Substitutions in a nanobody against a bacterial plasmid stabilization protein

The target is a bacterial plasmid stabilization protein, possibly a single domain of it, with the sequence: MRLVITEKAEKDLAGLDRRTSQRIRDAFDVMITNVNMVDLKKLKGTRDRWRLRVGDYRVLLQIVGDEATVYALRVKHRKEAYK

The starting nanobody has the sequence: QVQLVESGGGLVQAGGSLRLSCVVSGSISGLLNMGWYRQAPGKQRELVAAINVYGSTYYVDSVKGRFTISKDNAKKTVYLQMNSLKPEDTADYFCNLVILSDGLQNVWGQGTQVTVSS

Computed backbone of the complex, before any changes:
């Protein structure tokens, strides 16, 4: 897949410490070559929204199969992801 | 309906080479990734190499520098070039596609056996 990180997701990542931000970016690199190698779940009640789990963080994704493109929309701590 | 047919497995001496082929039949919508997995007796199936539709590749450390994954879009074929084969590469090798439909769908071939003798 091709990855697009939105401006909001980039700001979310910039608000994390460097080690955490890098761990999430490393998970993105794995995801775009093989989605079977990451902790990915489809969000119920949505057409194309997914959640990537990286440690205590959740990444809200949109996956567009026709373009083989994934958009990283938001990055939130698991305690904040349900808000 | 999408089907995968692997070929190119066999018996080879250590240090030898094999090229696996995986021919994809049918029309595919929502293809995300292609890959090769292997399973040795008594072990879980493990990823060996992956390639996405844009040509980016991934390899497990144990095969880096020895194995090369590639694709030919015109022939609908995925390849695994295996060089410098070792007895520990002995396994059943499976071609895989990951397709986005309602969820993530994995499509598997029937496998092709690779046996590396010392």
């Amino acid at each position: 897949m091709r990855l697009v990180i939105t401006e909001k997701a980039e700001k979310d990542l910039a608000g994390l410490d460097r080690r955490t931000s890098q761990r999430i970016r490393d998970a993105f690199d794995v995801m775009i070559t093989n989605v079977n190698m990451v902790d990915l779940k489809k969000l119920k009640g949505t057409r194309d929204r997914w959640r990537l789990r990286v440690g205590d963080y959740r990444v809200l994704l949109q996956i567009v199969g026709d373009e083989a493109t994934v958009y990283a929309l938001r990055v939130k701590h698991r305690k904040e992801a349900y808000k | 309906q999408v089907q995968l047919v692997e070929s190119g497995g066999g018996l080879v001496q250590a240090g030898g080479s094999l090229r696996l082929s995986c021919v994809v039949s049918g029309s595919i919508s929502g293809l995300l990734n292609m890959g090769w997995y292997r399973q040795a007796p008594g072990k879980q199936r493990e990823l060996v190499a992956a390639i996405n539709v844009y040509g980016s590749t991934y390899y497990v450390d144990s095969v880096k520098g020895r194995f090369t994954i590639s694709k030919d879009n015109a022939k609908k074929t995925v390849y695994l070039q295996m060089n410098s084969l070792k007895p520990e590469d002995t396994a059943d090798y499976f071609c895989n596609l990951v397709i986005l439909s309602d969820g993530l769908q994995n499509v598997w071939g029937q496998g092709t056996q690779v046996t590396v003798s010392s």

Numbering runs sequentially along each chain, without an antibody scheme. All structures and effects on binding here are computed, and none has been tested by experiment.

In the starting model, CDR1 places L32 against target M1 and A68, and N33 against target T33 and the V35 backbone. In CDR2, A50 and Y58 rest on target N34 and T33, N52 hydrogen-bonds to the target I32 backbone, and Y54 lies over target M1, R2 and A68 while bonding to the E67 backbone. CDR3 covers target V35, W50, I63 and G65 with V98, L100 and L104, pairs D102 with target K42, and bonds to target N36 through N106. From the framework, Y37 bonds to target N34 and N36, and L47 meets target M37. Each variant is built on the incumbent, the best design so far, and compared with it.

L to N at position 31 in CDR1, with Y to R at 54 in CDR2, is computed to be strongly unfavorable. No reliable pose emerges. L31 only grazes target A68, whereas Y54 has several partners. Arginine there would bring a positive charge near target R2, a plausible penalty, though the two substitutions cannot be separated.

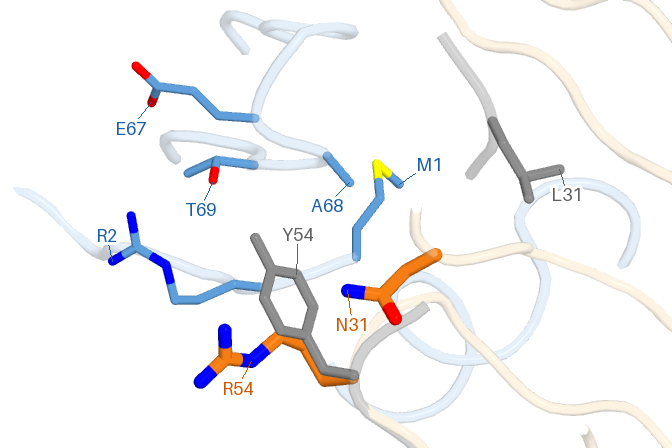
Y to R at 54 and L to N at 31, overlaid on the incumbent's pose near target M1, R2, E67 and A68, with old side chains gray, new ones orange and target residues blue. Here and below, any dashes link polar atoms that lie close in one sampled model; the text counts only contacts that most of the models share.

With S to N at position 29 in CDR1 and G to I at 103 in CDR3, the modelled interaction gets much weaker. The original residues brush target D66 and W50, and neither replacement holds a steady contact. Binder Y58 gains target M37, but D102 loses its salt bridge to target K42. A branched residue in place of glycine may strain the loop.

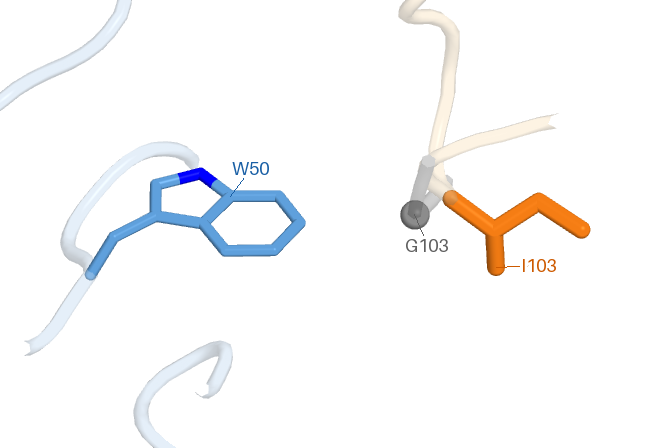
G to I at 103, beside target W50.

G to T at position 30 in CDR1, plus G to D at 103, gives a poorer predicted binder. T30 turns a marginal contact with target G65 into packing and a backbone hydrogen bond, while D103 only skims target K42 and W50. Binder N52 and Y58 gain target T33 and M37, but L32 and Y54 both leave target A68, and Y54 loses its bond to target E67. Those losses may outweigh the gains.

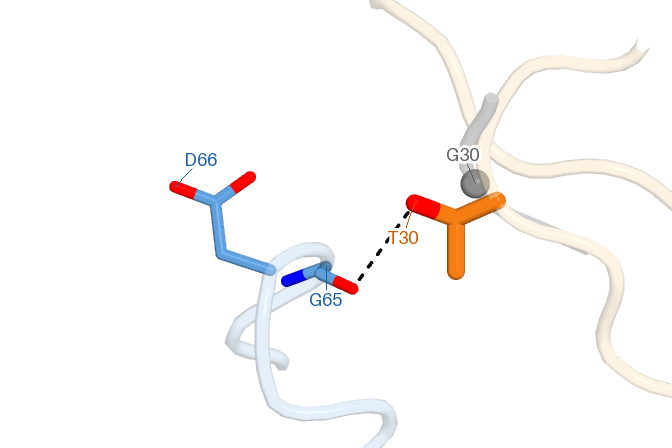
G to T at 30, with target G65 and D66.

L to I at position 32, T to Y at 57 and L to F at 100, one in each CDR, are predicted to destabilize the complex severely. The model finds no dependable placement. T57 hardly reaches target T33, but both leucines make nonpolar contacts, L32 with target M1 and A68 and L100 with target W50, I63 and G65. Keeping those positions hydrophobic is not enough in this combination.

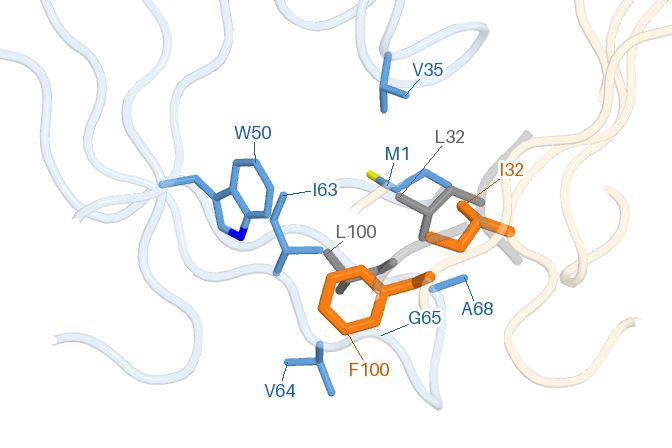
L to F at 100 and L to I at 32, among target M1, W50, I63, G65 and A68.

L to Y at position 100, alone, makes a far poorer predicted binder. The pose becomes uncertain, and here one residue is responsible. The space by target W50, I63 and G65 appears to suit leucine much better than a longer, rigid ring ending in a hydroxyl.

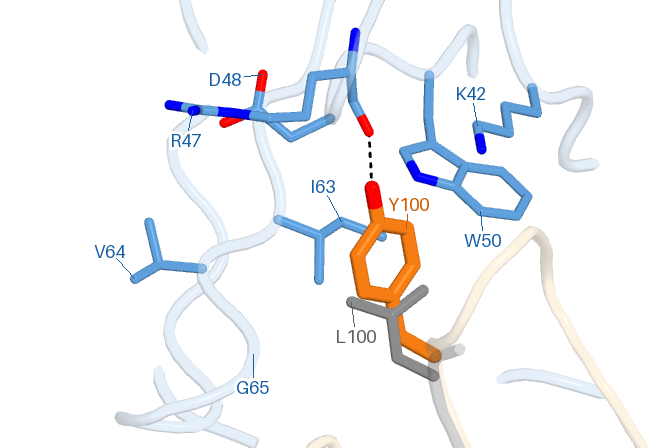
L to Y at 100, near target W50, I63 and G65.

Y to L at position 54 is computed to be unfavorable. Leucine keeps target M1 and R2 but gives up A68 and, having no hydroxyl, the bond to the E67 backbone. Binder L32 also loses target A68 and L100 loses target G65, although Y58 picks up target M37. Tyrosine's reach and polar tip seem to help seat this edge.

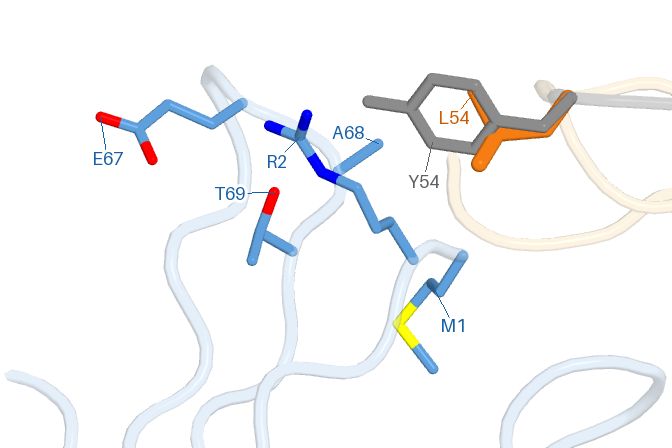
Y to L at 54, facing target M1, R2, E67 and A68.

Combining Y to N at position 54, T to P at 57 and L to I at 100 leaves the modelled interaction far weaker. The short N54 scarcely reaches target M1 and R2, and P57 has no lasting contact. I100 retains target W50 and I63 but not G65, and binder L32 comes off target A68. The loss of packing is spread over several sites.

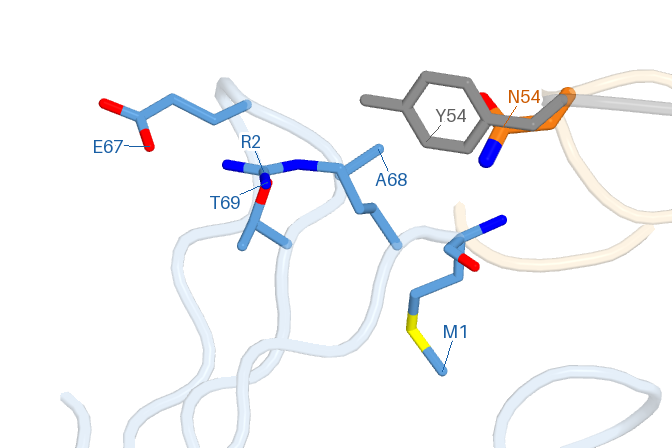
Y to N at 54, with target M1, R2, E67 and A68.

G to R at position 30, together with L to G at 100, is predicted to be heavily destabilizing. No trustworthy pose results. Arginine adds bulk beside target G65, while glycine removes the side chain that covers target W50 and I63. Either could contribute.

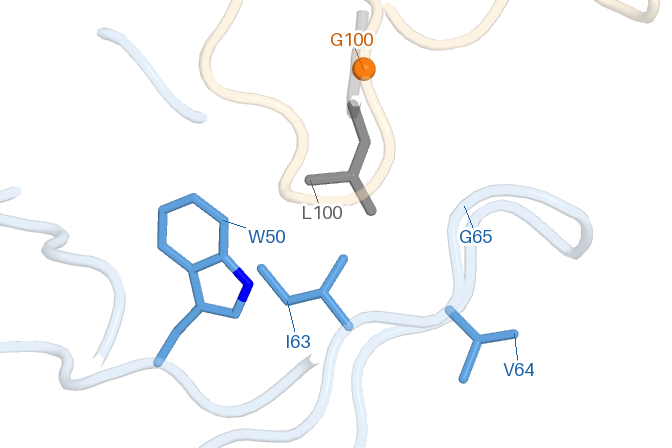
L to G at 100, overlaid on the incumbent's pose at target W50, I63 and G65.

A to V at position 50 in CDR2, with N to K at 96 and L to P at 100 in CDR3, produces a much poorer predicted binder. Its placement is unresolved. Valine could crowd target N34, lysine adds charge where N96 just reaches target N36, and proline both shortens the nonpolar side chain and restricts the loop.

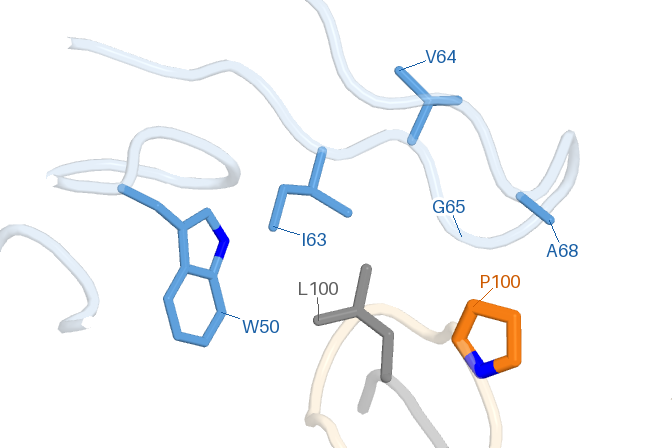
L to P at 100, laid onto the incumbent's pose by target W50, I63 and G65.

L to T at position 32, N to Y at 52 and N to H at 106 are computed to be highly unfavorable. Again the model settles on no clear pose. The variant shrinks the side chain on target M1 and A68, and puts rings where two asparagines bond to the target I32 backbone and target N36. The blame cannot be divided.

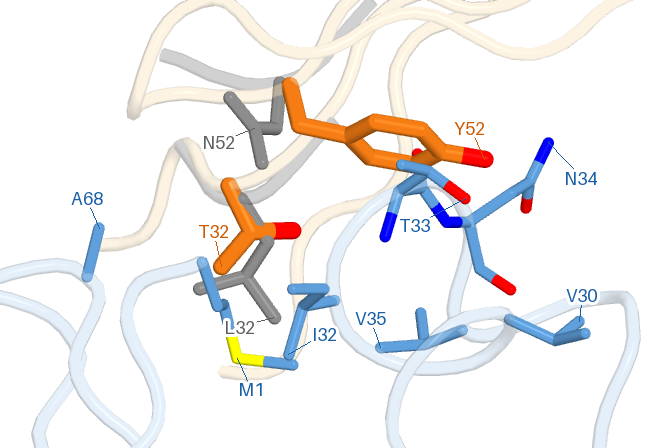
N to Y at 52 and L to T at 32, laid onto the incumbent's pose around target M1, I32, T33 and A68.

After L to F at position 104 in CDR3, the modelled interaction gets weaker. Phenylalanine keeps leucine's contacts with target V35 and W50 and adds L40, so the contacts do not explain the result. The ring may simply fit less comfortably.

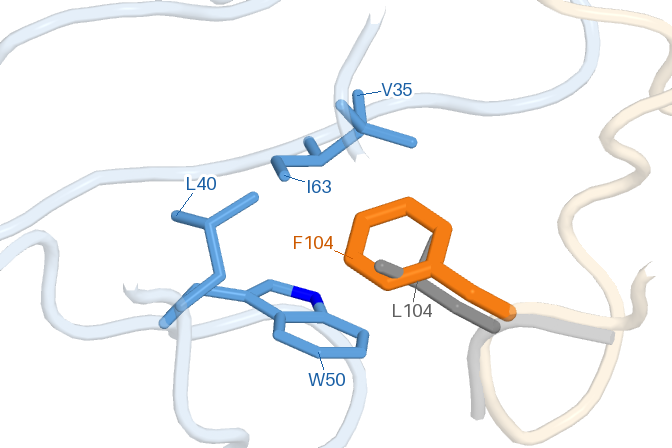
L to F at 104, against target V35, L40 and W50.

N to Q at position 52, L to H at 100 and D to I at 102 are predicted to destabilize the complex greatly. There is no credible pose to inspect. Glutamine lengthens the side chain that bonds to the target I32 backbone, histidine brings polarity to target W50 and I63, and isoleucine cannot pair with the charge of target K42.

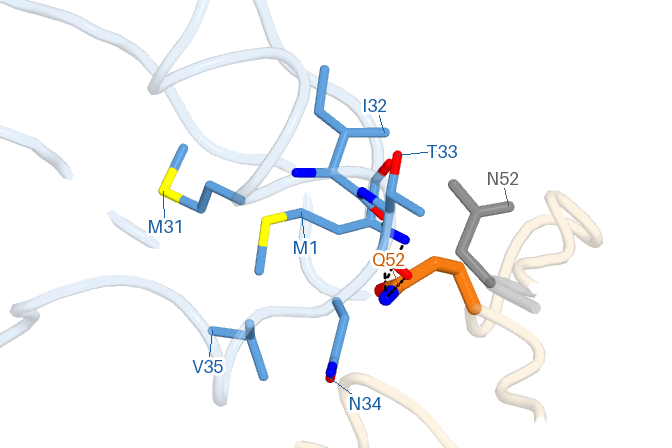
N to Q at 52, near target M1, I32 and T33.

With L to N at position 32, Y to I at 54 and L to P at 104, the variant is a far poorer predicted binder. Its pose is also undetermined. All three original residues pack against the target, at M1 and A68 or at V35 and W50, and the replacements plausibly cover those surfaces less well.

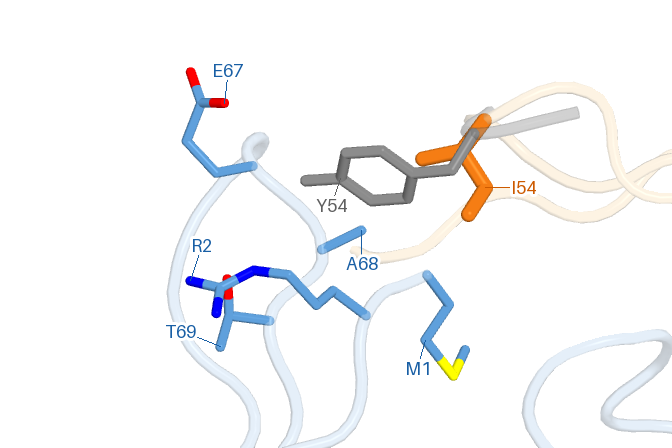
Y to I at 54, beside target M1, R2, E67 and A68.

G to N at position 30 is computed to be favorable. Where glycine makes only slight contact, asparagine rests on target G65 and hydrogen-bonds to the D66 backbone. A small amide suits exposed backbone, and the new bond seems to outweigh binder L32 leaving target A68. The earlier threonine also bonded to this loop, but its effect was mixed with that of D103. This variant becomes the incumbent.

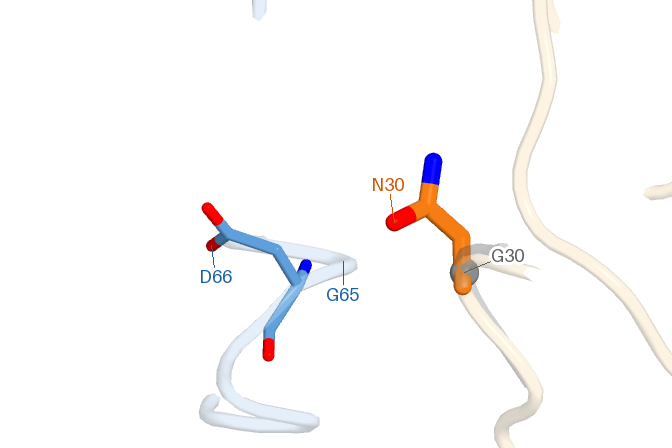
G to N at 30, with target G65 and D66.

On that background, Y to M at position 58 in CDR2 and V to T at 98 in CDR3 make the modelled interaction stronger. M58 keeps target T33 and trades M37 for N34. T98 stays on target V35, and its hydroxyl adds a bond to N36 that valine cannot make. Binder N33 and N52 gain packing on target N34 and T33, while L32 loses target V35 and Y37 loses its bond to target N36. The pair may fit this polar stretch better, though neither is tested alone. Both join N30 in the incumbent.

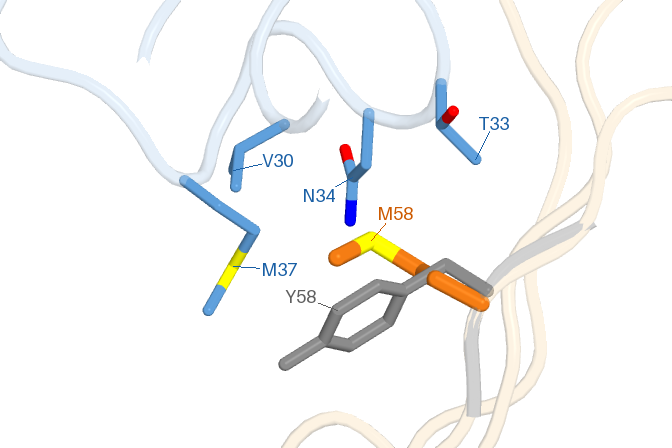
Y to M at 58, near target T33, N34 and M37.

A to S at position 50, G to Q at 103 and L to I at 104 are predicted to stabilize the complex. Serine keeps alanine's packing on target N34 and adds a hydrogen bond to it. I104 covers target V35 and W50 as leucine does, and Q103 only brushes target K42 and W50. Target V35 regains binder L32 but loses T98, and D102 drops its salt bridge while keeping its backbone bond to target K42. The serine bond is a plausible source of the gain, but it is not isolated. All three are carried forward.

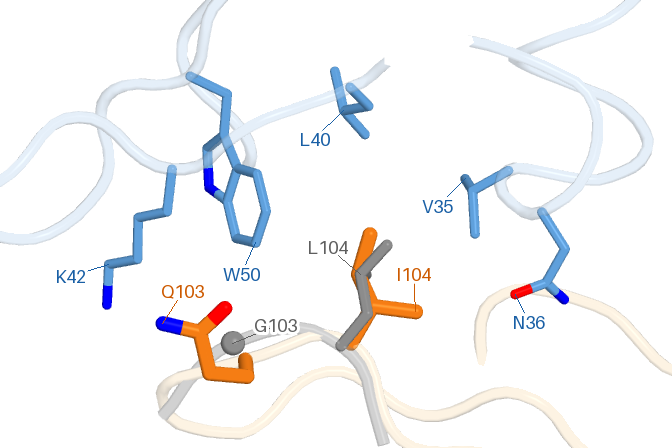
L to I at 104 and G to Q at 103, by target V35, K42 and W50.

This incumbent is the best design overall, a far better predicted binder than the start, with a confidently modelled interface. It carries N30, S50, M58, T98, Q103 and I104: QVQLVESGGGLVQAGGSLRLSCVVSGSISNLLNMGWYRQAPGKQRELVASINVYGSTMYVDSVKGRFTISKDNAKKTVYLQMNSLKPEDTADYFCNLTILSDQIQNVWGQGTQVTVSS

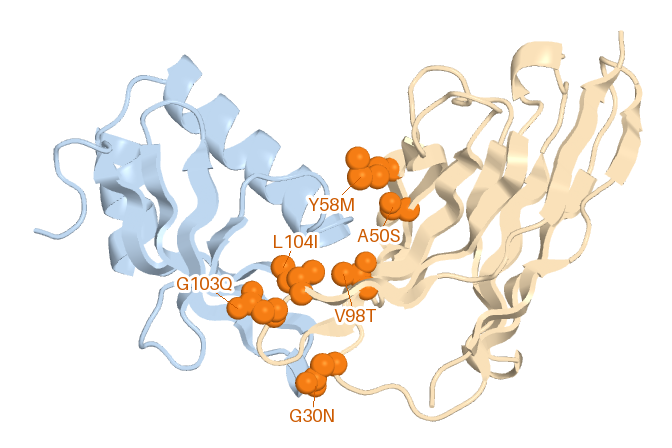
The whole final complex, with the target pale blue, the binder pale orange and the side chains that differ from the start as orange spheres.

The predictions favor aliphatic side chains on the target's nonpolar patch: leucine at binder position 100 against target W50, I63 and G65, and isoleucine or leucine at 104 against target V35 and W50. They favor tyrosine at 54, spanning target M1, R2 and A68 and bonding to the E67 backbone. Leucine at 32, on target M1 and V35, also stays, though it is only ever changed in combination.

Elsewhere the models favor compact hydrogen-bonding residues. Binder N30 meets the target D66 backbone, and binder N33, S50, N52, T98 and N106, with framework Y37, engage the target's stretch from I32 to N36, where M58 adds packing. Of these, only N30 is shown to help on its own. Binder D102 keeps a backbone bond to target K42, but the best design does without the salt bridge. The predictions argue against aromatic rings at 100 and 104, against smaller residues at 54, and against replacing several well-packed side chains at once.